Target, the RHS repeat-associated core domain-containing protein from Serratia: MGCYLTPDPIGLAGGENPYAYVKNPLAWIDPLGLVPCPFKFSNNFETKLKKHAQDIYETSRKLGVPVAKGDKEGMKNFILSIVNDGSNLANPKFPWNTIESTSAYVKGKAVVLVNNSTNEILTFLHKDRISSFLQEAIK

Starting nanobody, numbered sequentially along the chain: EVQLQASGGGLVQAGGSLRLSCAASRSISSFDIMGWYRQAPGKQRELVASINRGGTLNYPDSVKGRFAISRDNAENTVYLQMNSLKPEDTAVYYCNTAEDPTEEFWGQGTQVTVSS

Here is the predicted structure of the unmutated complex.
């Protein structure tokens, strides 16, 4: 079974219900029979996971879902819980990045960057330790 | 490591123009985004212009239509053309760049003073 990528989910989630004219949302049927593509970790993300482990512990603890130290699957599951919730998708004020298909998912102090063209999870960032441009864009 | 050298500031009468330059120590085509911030005494630093790698520009309303950011990849230089200057534009102007979402570099400030 194939899957589809959503190249601009922020435009649909930017304060507007994409099913607003559908009287019964539970009756909505995907006419193509496709499901959204699952998120996956990029090839180099495992090396970045150790680099960002303290940020993951700190942000997950503040959200009340602490990840145990050394628990790589717990770290991945925490990150997936953020990106699988579309309400966490940021609505940036301007394009802060040269790859227009890069999106930010924000929950508390956790910031997860995703390549929308591949649904690859690129990196994990602490909101207080990102560039001034990214901070301004996702305010 | 990137070094940024800002220049072109000075004293100008209201209604006048200035062009700021920011020379980088290496190729600017590799940066995600470059821009200019300003800080007046007693105020927070604020973004006044940015240009991303794809060439998309961003300005706050306070300078839109008066300021223009541009770049010259061959000279590794980013410019800020400031027209119709007002006394409230008086500030130290800083160029900065972000190589990625966490790695950014700041130049020295250049003073712009707009007399009435």
């Amino acid at each position: 079974m194939g899957c589809y990528l959503t190249p601009d989910p922020i435009g649909l989630a930017g304060g507007e219900n994409p099913y607003a004219y559908v009287k019964n949302p539970l009756a909505w049927i995907d006419p193509l029979g496709l499901v959204p593509c699952p998120f996956k970790f990029s090839n180099n993300f495992e090396t970045k996971l150790k680099k960002h482990a303290q940020d993951i512990y700190e942000t997950s603890r503040k959200l009340g879902v602490p990840v145990a130290k050394g628990d790589k699957e717990g770290m991945k599951n925490f990150i997936l819980s953020i990106v699988n919730d579309g309400s966490n998708l940021a609505n940036p004020k301007f394009p802060w990045n040269t790859i227009e298909s890069t999106s930010a998912y924000v929950k508390g102090k956790a910031v997860v960057l995703v390549n929308n063209s591949t649904n690859e999870i690129l990196t994990f960032l602490h909101k207080d330790r990102i560039s001034s441009f990214l901070q301004e864009a996702i305010k | 490591e990137v070094q940024l050298q800002a220049s072109g500031g000075g004293l100008v009468q209201a209604g006048g123009s200035l062009r700021l330059s920011c020379a980088a120590s290496r190729s600017i085509s590799s940066f995600d985004i470059m821009g200019w911030y300003r800080q007046a005494p007693g105020k927070q630093r604020e973004l006044v212009a940015s240009i991303n790698r794809g060439g998309t520009l961003n300005y706050p309303d306070s300078v839109k239509g008066r300021f223009a950011i541009s770049r010259d990849n061959a000279e590794n230089t980013v410019y800020l053309q400031m027209n119709s200057l007002k006394p409230e534009d008086t500030a130290v102007y800083y160029c900065n760049t972000a190589e990625d979402p966490t790695e950014e570099f700041w130049g020295q400030g250049t003073q712009v003073t707009v007399s009435s």

All structures and effects described here are a structural model's predictions, and none was verified by measurement.

## Step 1: Position 97

Changing the nanobody's threonine 97 to arginine made predicted affinity fall sharply, and the starting design was kept. Thr97, in CDR3, had only grazed the target's Phe133, and with arginine the model could not place the binder reliably. A long, charged side chain probably did not fit where a compact one had sat.

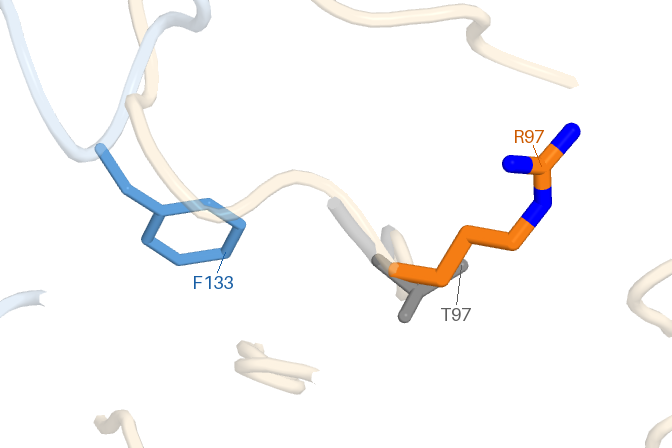
Threonine 97 to arginine near target Phe133, laid onto the earlier pose, with the old side chain gray, the new one orange and target residues blue. Dashes in these pictures mark polar contacts in a single prediction; the text counts only contacts that most of the models share.

## Step 2: Position 34

Replacing methionine 34 with valine in CDR1 left predicted affinity essentially unchanged, so methionine stayed. Both residues made only marginal contact with the target's Phe133, which suggested that methionine's length added little there.

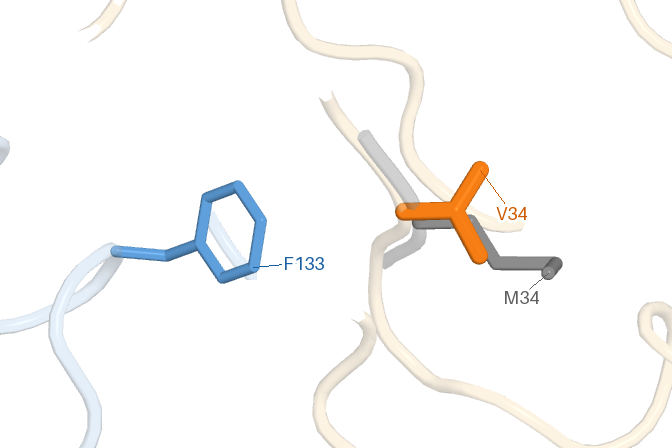
Methionine 34 to valine, beside target Phe133.

## Step 3: Positions 50 and 58

Serine 50 to glutamate and asparagine 58 to valine, both in CDR2, were together strongly disfavored by the calculation and were dropped. Ser50 had rested against the target's Phe133 and Asn58 against its Phe94, but the variant had no dependable pose. Burying a carboxylate against an aromatic face is usually costly, so glutamate was a plausible cause, although it was not tested alone.

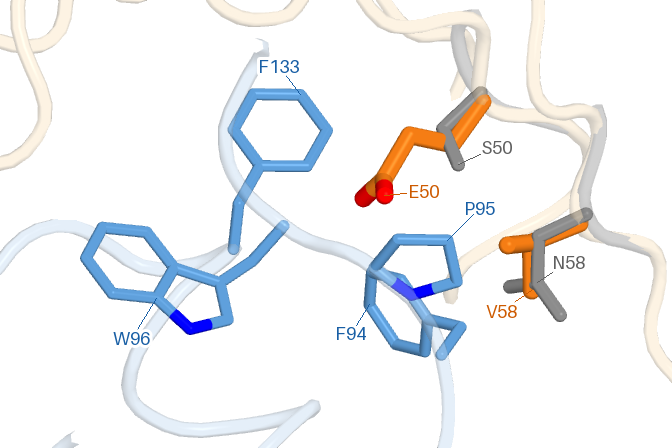
Serine 50 to glutamate and asparagine 58 to valine, laid onto the earlier pose near target Phe94, Pro95, Trp96 and Phe133.

## Step 4: Positions 98 and 104

With alanine 98 to threonine and glutamate 104 to aspartate in CDR3, the variant scored far below the starting design and was discarded. The binder's Ala98 had lain against the target's Phe133, while Glu104 had touched Ser131 and hydrogen-bonded to both the backbone and side chain of Ser132. The new complex could not be modelled with confidence. Threonine may have crowded the ring, or the shorter aspartate may have failed to reach the serine.

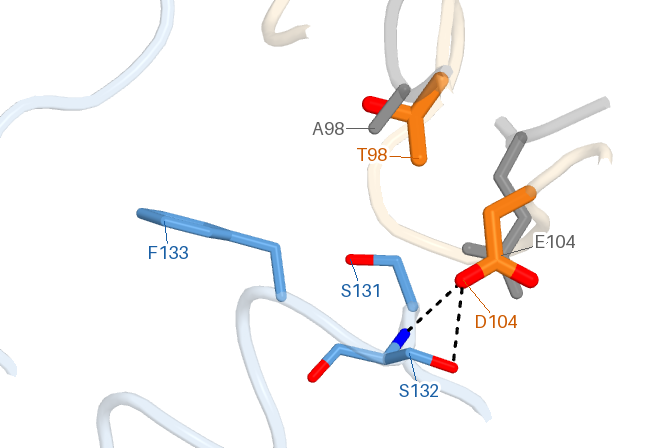
Alanine 98 to threonine and glutamate 104 to aspartate, with target Ser131, Ser132 and Phe133.

## Step 5: Positions 54 and 101

Predicted affinity was lower after glycine 54 to histidine in CDR2 and proline 101 to isoleucine in CDR3, and neither was kept. Like glycine, His54 stayed at the fringe, near the target's Asn97 and Thr98. Ile101 retained proline's contacts with target Trp96 and Leu113 and added Leu125, but lost the backbone hydrogen bonds to Ser131. The binder's Asn52 also stopped packing against target Asn97. These losses may have outweighed the extra hydrophobic contact.

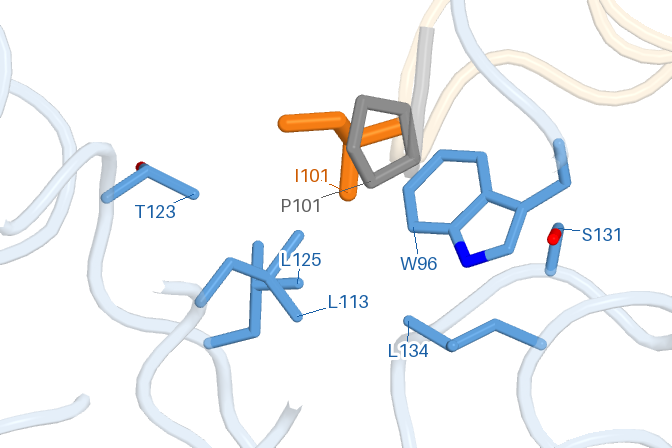
Proline 101 to isoleucine, among target Trp96, Leu113, Thr123, Leu125, Ser131 and Leu134.

## Step 6: Positions 33 and 54

The predicted effect of isoleucine 33 to valine with glycine 54 to valine was negative, so the starting design remained the best so far. In CDR1, Ile33 had spanned the target's Trp96 and Phe133, whereas the shorter valine reached only Phe133. Val54 merely brushed target Thr98, and the binder's Asn52 lost its packing and hydrogen bond with target Asn97. Either replacement could have loosened the hold on this target loop.

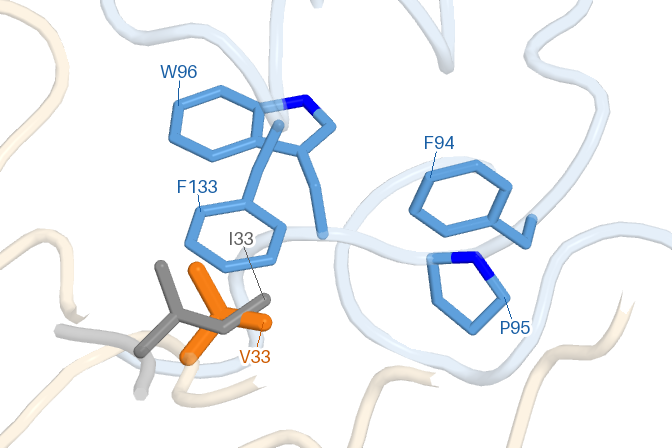
Isoleucine 33 to valine, with target Phe94, Pro95, Trp96 and Phe133.

## Step 7: Positions 52 and 100

Asparagine 52 to serine and aspartate 100 to serine raised predicted affinity, and this variant became the best design so far. In CDR2, Asn52 had packed against the target's Asn97 and hydrogen-bonded to the backbone of Pro95 and Asn97, while Ser52 only skimmed Thr98. In CDR3, position 100 hardly met target Ser131 before or after. The contacts did not explain the gain. Removing a negative charge may have helped, but that change was not isolated.

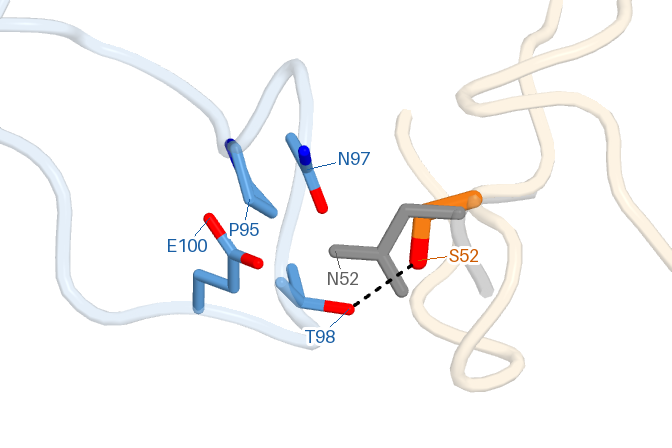
Asparagine 52 to serine, near target Pro95, Asn97, Thr98 and Glu100.

## Step 8: Positions 52 and 58

The calculation favored serine 52 to asparagine combined with asparagine 58 to tyrosine, and both were carried forward alongside Ser100. The restored Asn52 shifted the light contact from the target's Thr98 to Pro95 and Asn97, without recovering its hydrogen bonds. Tyr58 leaned on target Phe94, as asparagine had. An aromatic ring offers phenylalanine a broader packing surface, which could account for the gain, although the two replacements were not separated.

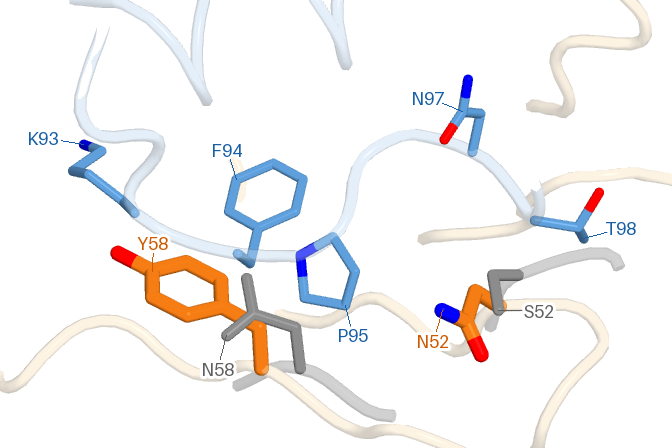
Serine 52 to asparagine and asparagine 58 to tyrosine, with target Lys93, Phe94, Pro95, Asn97 and Thr98.

## Step 9: Position 34

Predicted affinity rose with methionine 34 to threonine, which joined the best design so far. Threonine was as peripheral to the target's Phe133 as methionine, so the contacts offered no explanation. The similarly shaped valine had been neutral in step 2, hinting at a role for the hydroxyl group or for the replacements made since then.

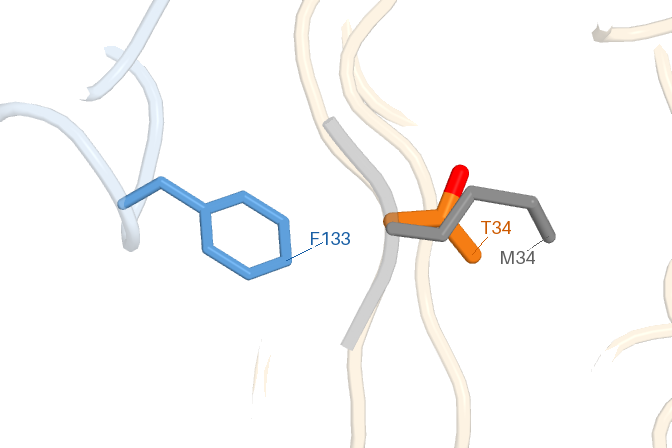
Methionine 34 to threonine, beside target Phe133.

## Step 10: Position 101

Proline 101 to tyrosine had a large negative predicted effect, and proline was retained. In the best design so far, the binder's Pro101 packed on the target's Leu113 and shared a backbone hydrogen bond with Ser131. Tyrosine kept these, added another bond to Ser131 and spread onto Trp96, Thr123, Leu125 and Leu134. However, the binder's Tyr37 and Asn96 both lost their hydrogen bonds to target Ser132. Bulk at 101, or the loss of proline's rigidity, may have disturbed the fit of CDR3, a reading that also suited isoleucine in step 5.

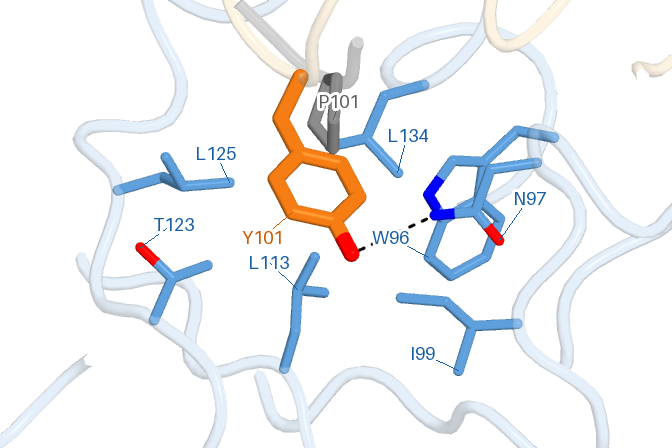
Proline 101 to tyrosine, among target Trp96, Asn97, Ile99, Leu113, Thr123, Leu125 and Leu134.

## Step 11: Position 56

A variant with threonine 56 to isoleucine in CDR2 scored below the best design so far and was set aside. Isoleucine kept threonine's contact with the target's Pro95 and reached Glu100, while the binder's Asp32 and Arg53 gained hydrogen bonds to target Asn97. In exchange, binder Ile33 and Leu47 left target Phe94, and Tyr37 lost its bond to Ser132. The pose seemed to have shifted unprofitably, and a hydrocarbon side chain may have been a poor neighbor for the charged Glu100.

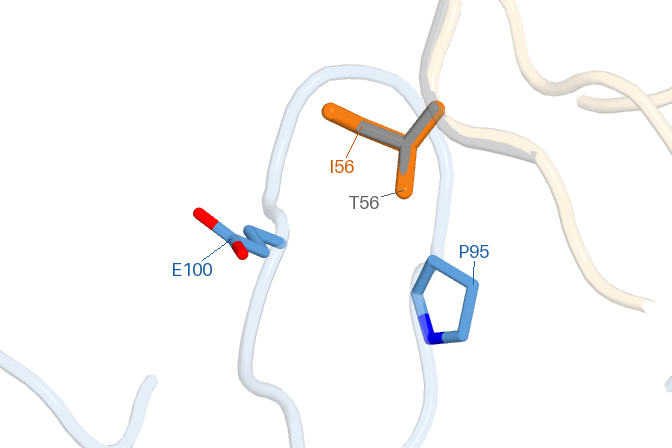
Threonine 56 to isoleucine near target Pro95 and Glu100, with the old binder laid onto the new pose.

## Step 12: Position 100

Serine 100 to threonine made no appreciable difference to predicted affinity, so serine stayed. Both small hydroxyl residues sat at the edge of contact with the target's Ser131. The binder's Thr102 gained packing against target Leu125, without evident benefit.

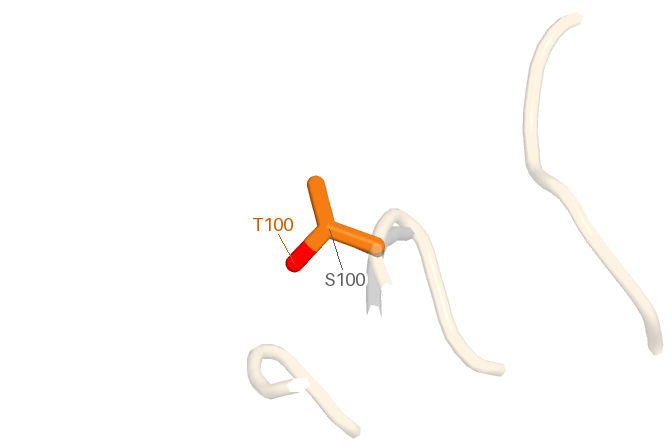
Serine 100 to threonine, with no target residue close enough to be drawn.

## Step 13: Positions 33 and 102

Isoleucine 33 to leucine, paired with threonine 102 to isoleucine, was disfavored by the calculation and not adopted. Leu33 met the same target residues as isoleucine: Phe94, Trp96 and Phe133. In CDR3, Ile102 traded threonine's faint contacts with target Leu125, Arg129 and Ser131 for packing on Ile130. As in step 10, the binder's Tyr37 and Asn96 both lost hydrogen bonds to target Ser132, which may have cost more than the new packing returned.

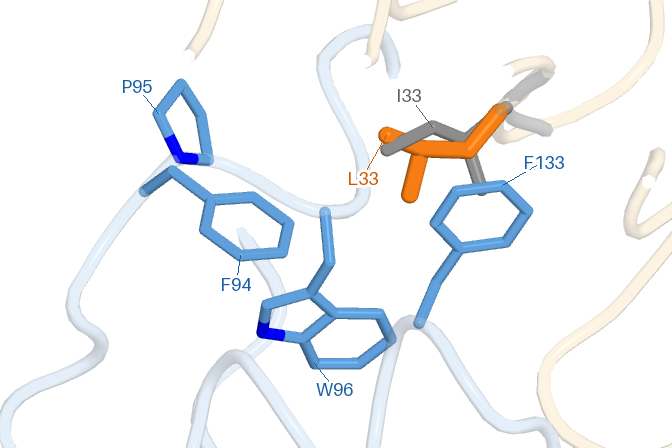
Isoleucine 33 to leucine, with target Phe94, Pro95, Trp96 and Phe133.

## Step 14: Positions 33 and 58

With isoleucine 33 to asparagine and tyrosine 58 to tryptophan, predicted affinity was higher, giving a new best design so far. Asn33 gave up isoleucine's packing on the target's Phe94 and Trp96, kept Phe133 and hydrogen-bonded to the backbone of Pro95. Trp58 lay against Pro95, where tyrosine had lain against Phe94. The binder's Asp32 gained packing and a hydrogen bond with target Trp96, plus a backbone bond with Asn97.

Meanwhile, binder Tyr37 lost its bonds to target Ser132 and its packing on Phe133, so those contacts were evidently dispensable here. Amides pair well with exposed backbone, and tryptophan stacks well on proline. A closer fit to the target loop probably repaid the losses, though neither replacement could be credited alone.

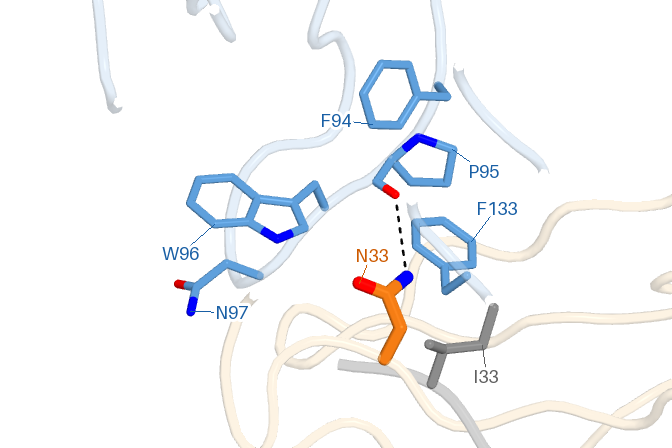
Isoleucine 33 to asparagine, with target Phe94, Pro95, Trp96, Asn97 and Phe133.

## Step 15: Positions 33 and 52

Asparagine 33 to isoleucine together with asparagine 52 to serine lowered predicted affinity, and both asparagines were retained. Ile33 again packed on the target's Phe94, Trp96 and Phe133, but had no bond to Pro95. Asn52 had by now nestled against target Pro95, Trp96 and Asn97, bonding to the backbone of Asn97 and Ile99, whereas serine just grazed Pro95. The binder's Asp32 lost the contacts gained in step 14.

New packing by binder Tyr37, Leu47 and Trp58, on target Phe133, Phe94 and Lys93 respectively, apparently did not compensate. Since Ser52 had been part of a favored pair in step 7, the value of asparagine there may have depended on its surroundings.

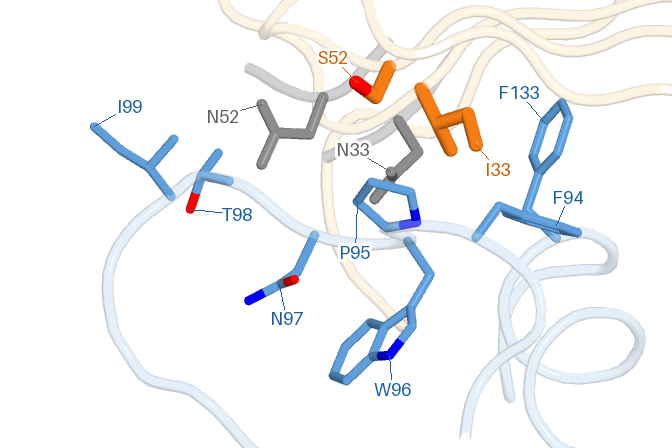
Asparagine 33 to isoleucine and asparagine 52 to serine, with target Phe94 through Ile99 and Phe133.

## Step 16: Positions 32 and 104

After aspartate 32 to leucine and glutamate 104 to tyrosine, predicted affinity fell steeply, and the pair was rejected. Asp32 in CDR1 had packed and hydrogen-bonded with the target's Trp96 and Asn97, but leucine kept only the packing on Asn97. Tyr104 lay against target Ile130 and Ser131 and lost glutamate's bonds to Ser132. The binder's Asn33 gained contact with target Trp96. Removing polar anchors from two parts of the interface at once probably caused the fall.

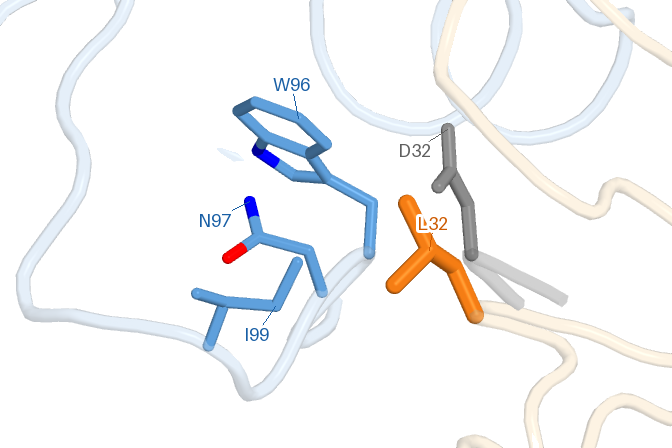
Aspartate 32 to leucine, near target Trp96, Asn97 and Ile99.

The best design overall came from step 14. It carried Asn33, Thr34, Trp58 and Ser100, had a confidently modelled interface and scored far above the start.

Final sequence: EVQLQASGGGLVQAGGSLRLSCAASRSISSFDNTGWYRQAPGKQRELVASINRGGTLWYPDSVKGRFAISRDNAENTVYLQMNSLKPEDTAVYYCNTAESPTEEFWGQGTQVTVSS

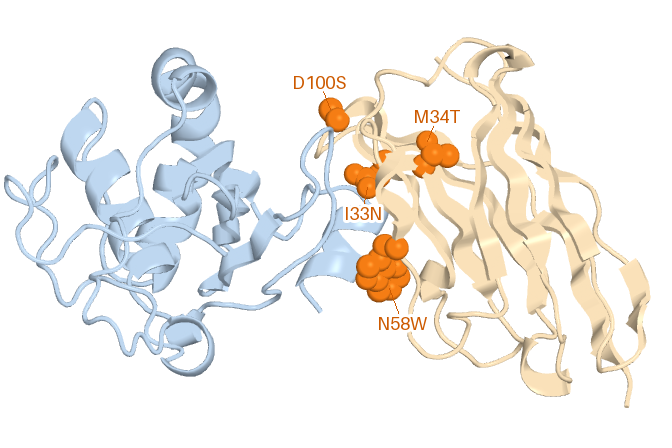
The final complex, with the target pale blue, the binder pale orange and the side chains that differ from the start as orange spheres.

The predictions favored a binder that held two parts of this target. Along the target loop from Pro95 to Glu100, they favored hydrogen-bonding side chains, namely the binder's Asp32, Asn33 and Asn52, supported by the backbone of Arg53 and Gly54. Binder Trp58 and Thr56 packed against target Pro95. At the target's Ser131 and the helix bearing Ser132 and Phe133, they favored a compact proline at binder position 101 and a long hydrogen-bond acceptor, glutamate, at 104. Binder Asn33, Tyr37, Leu47 and Ser50 surrounded Phe133, and small hydroxyl residues suited the peripheral binder positions 34 and 100.

The calculation disfavored arginine at binder position 97, tyrosine at 101 and isoleucine at 56. Paired replacements also argued, less directly, against enlarging Ser50, Gly54 or Ala98 and against replacing Asp32 or Glu104. Extra hydrophobic contact was generally not rewarded when it came at the cost of hydrogen bonds to the target's loop or its Ser131 and Ser132.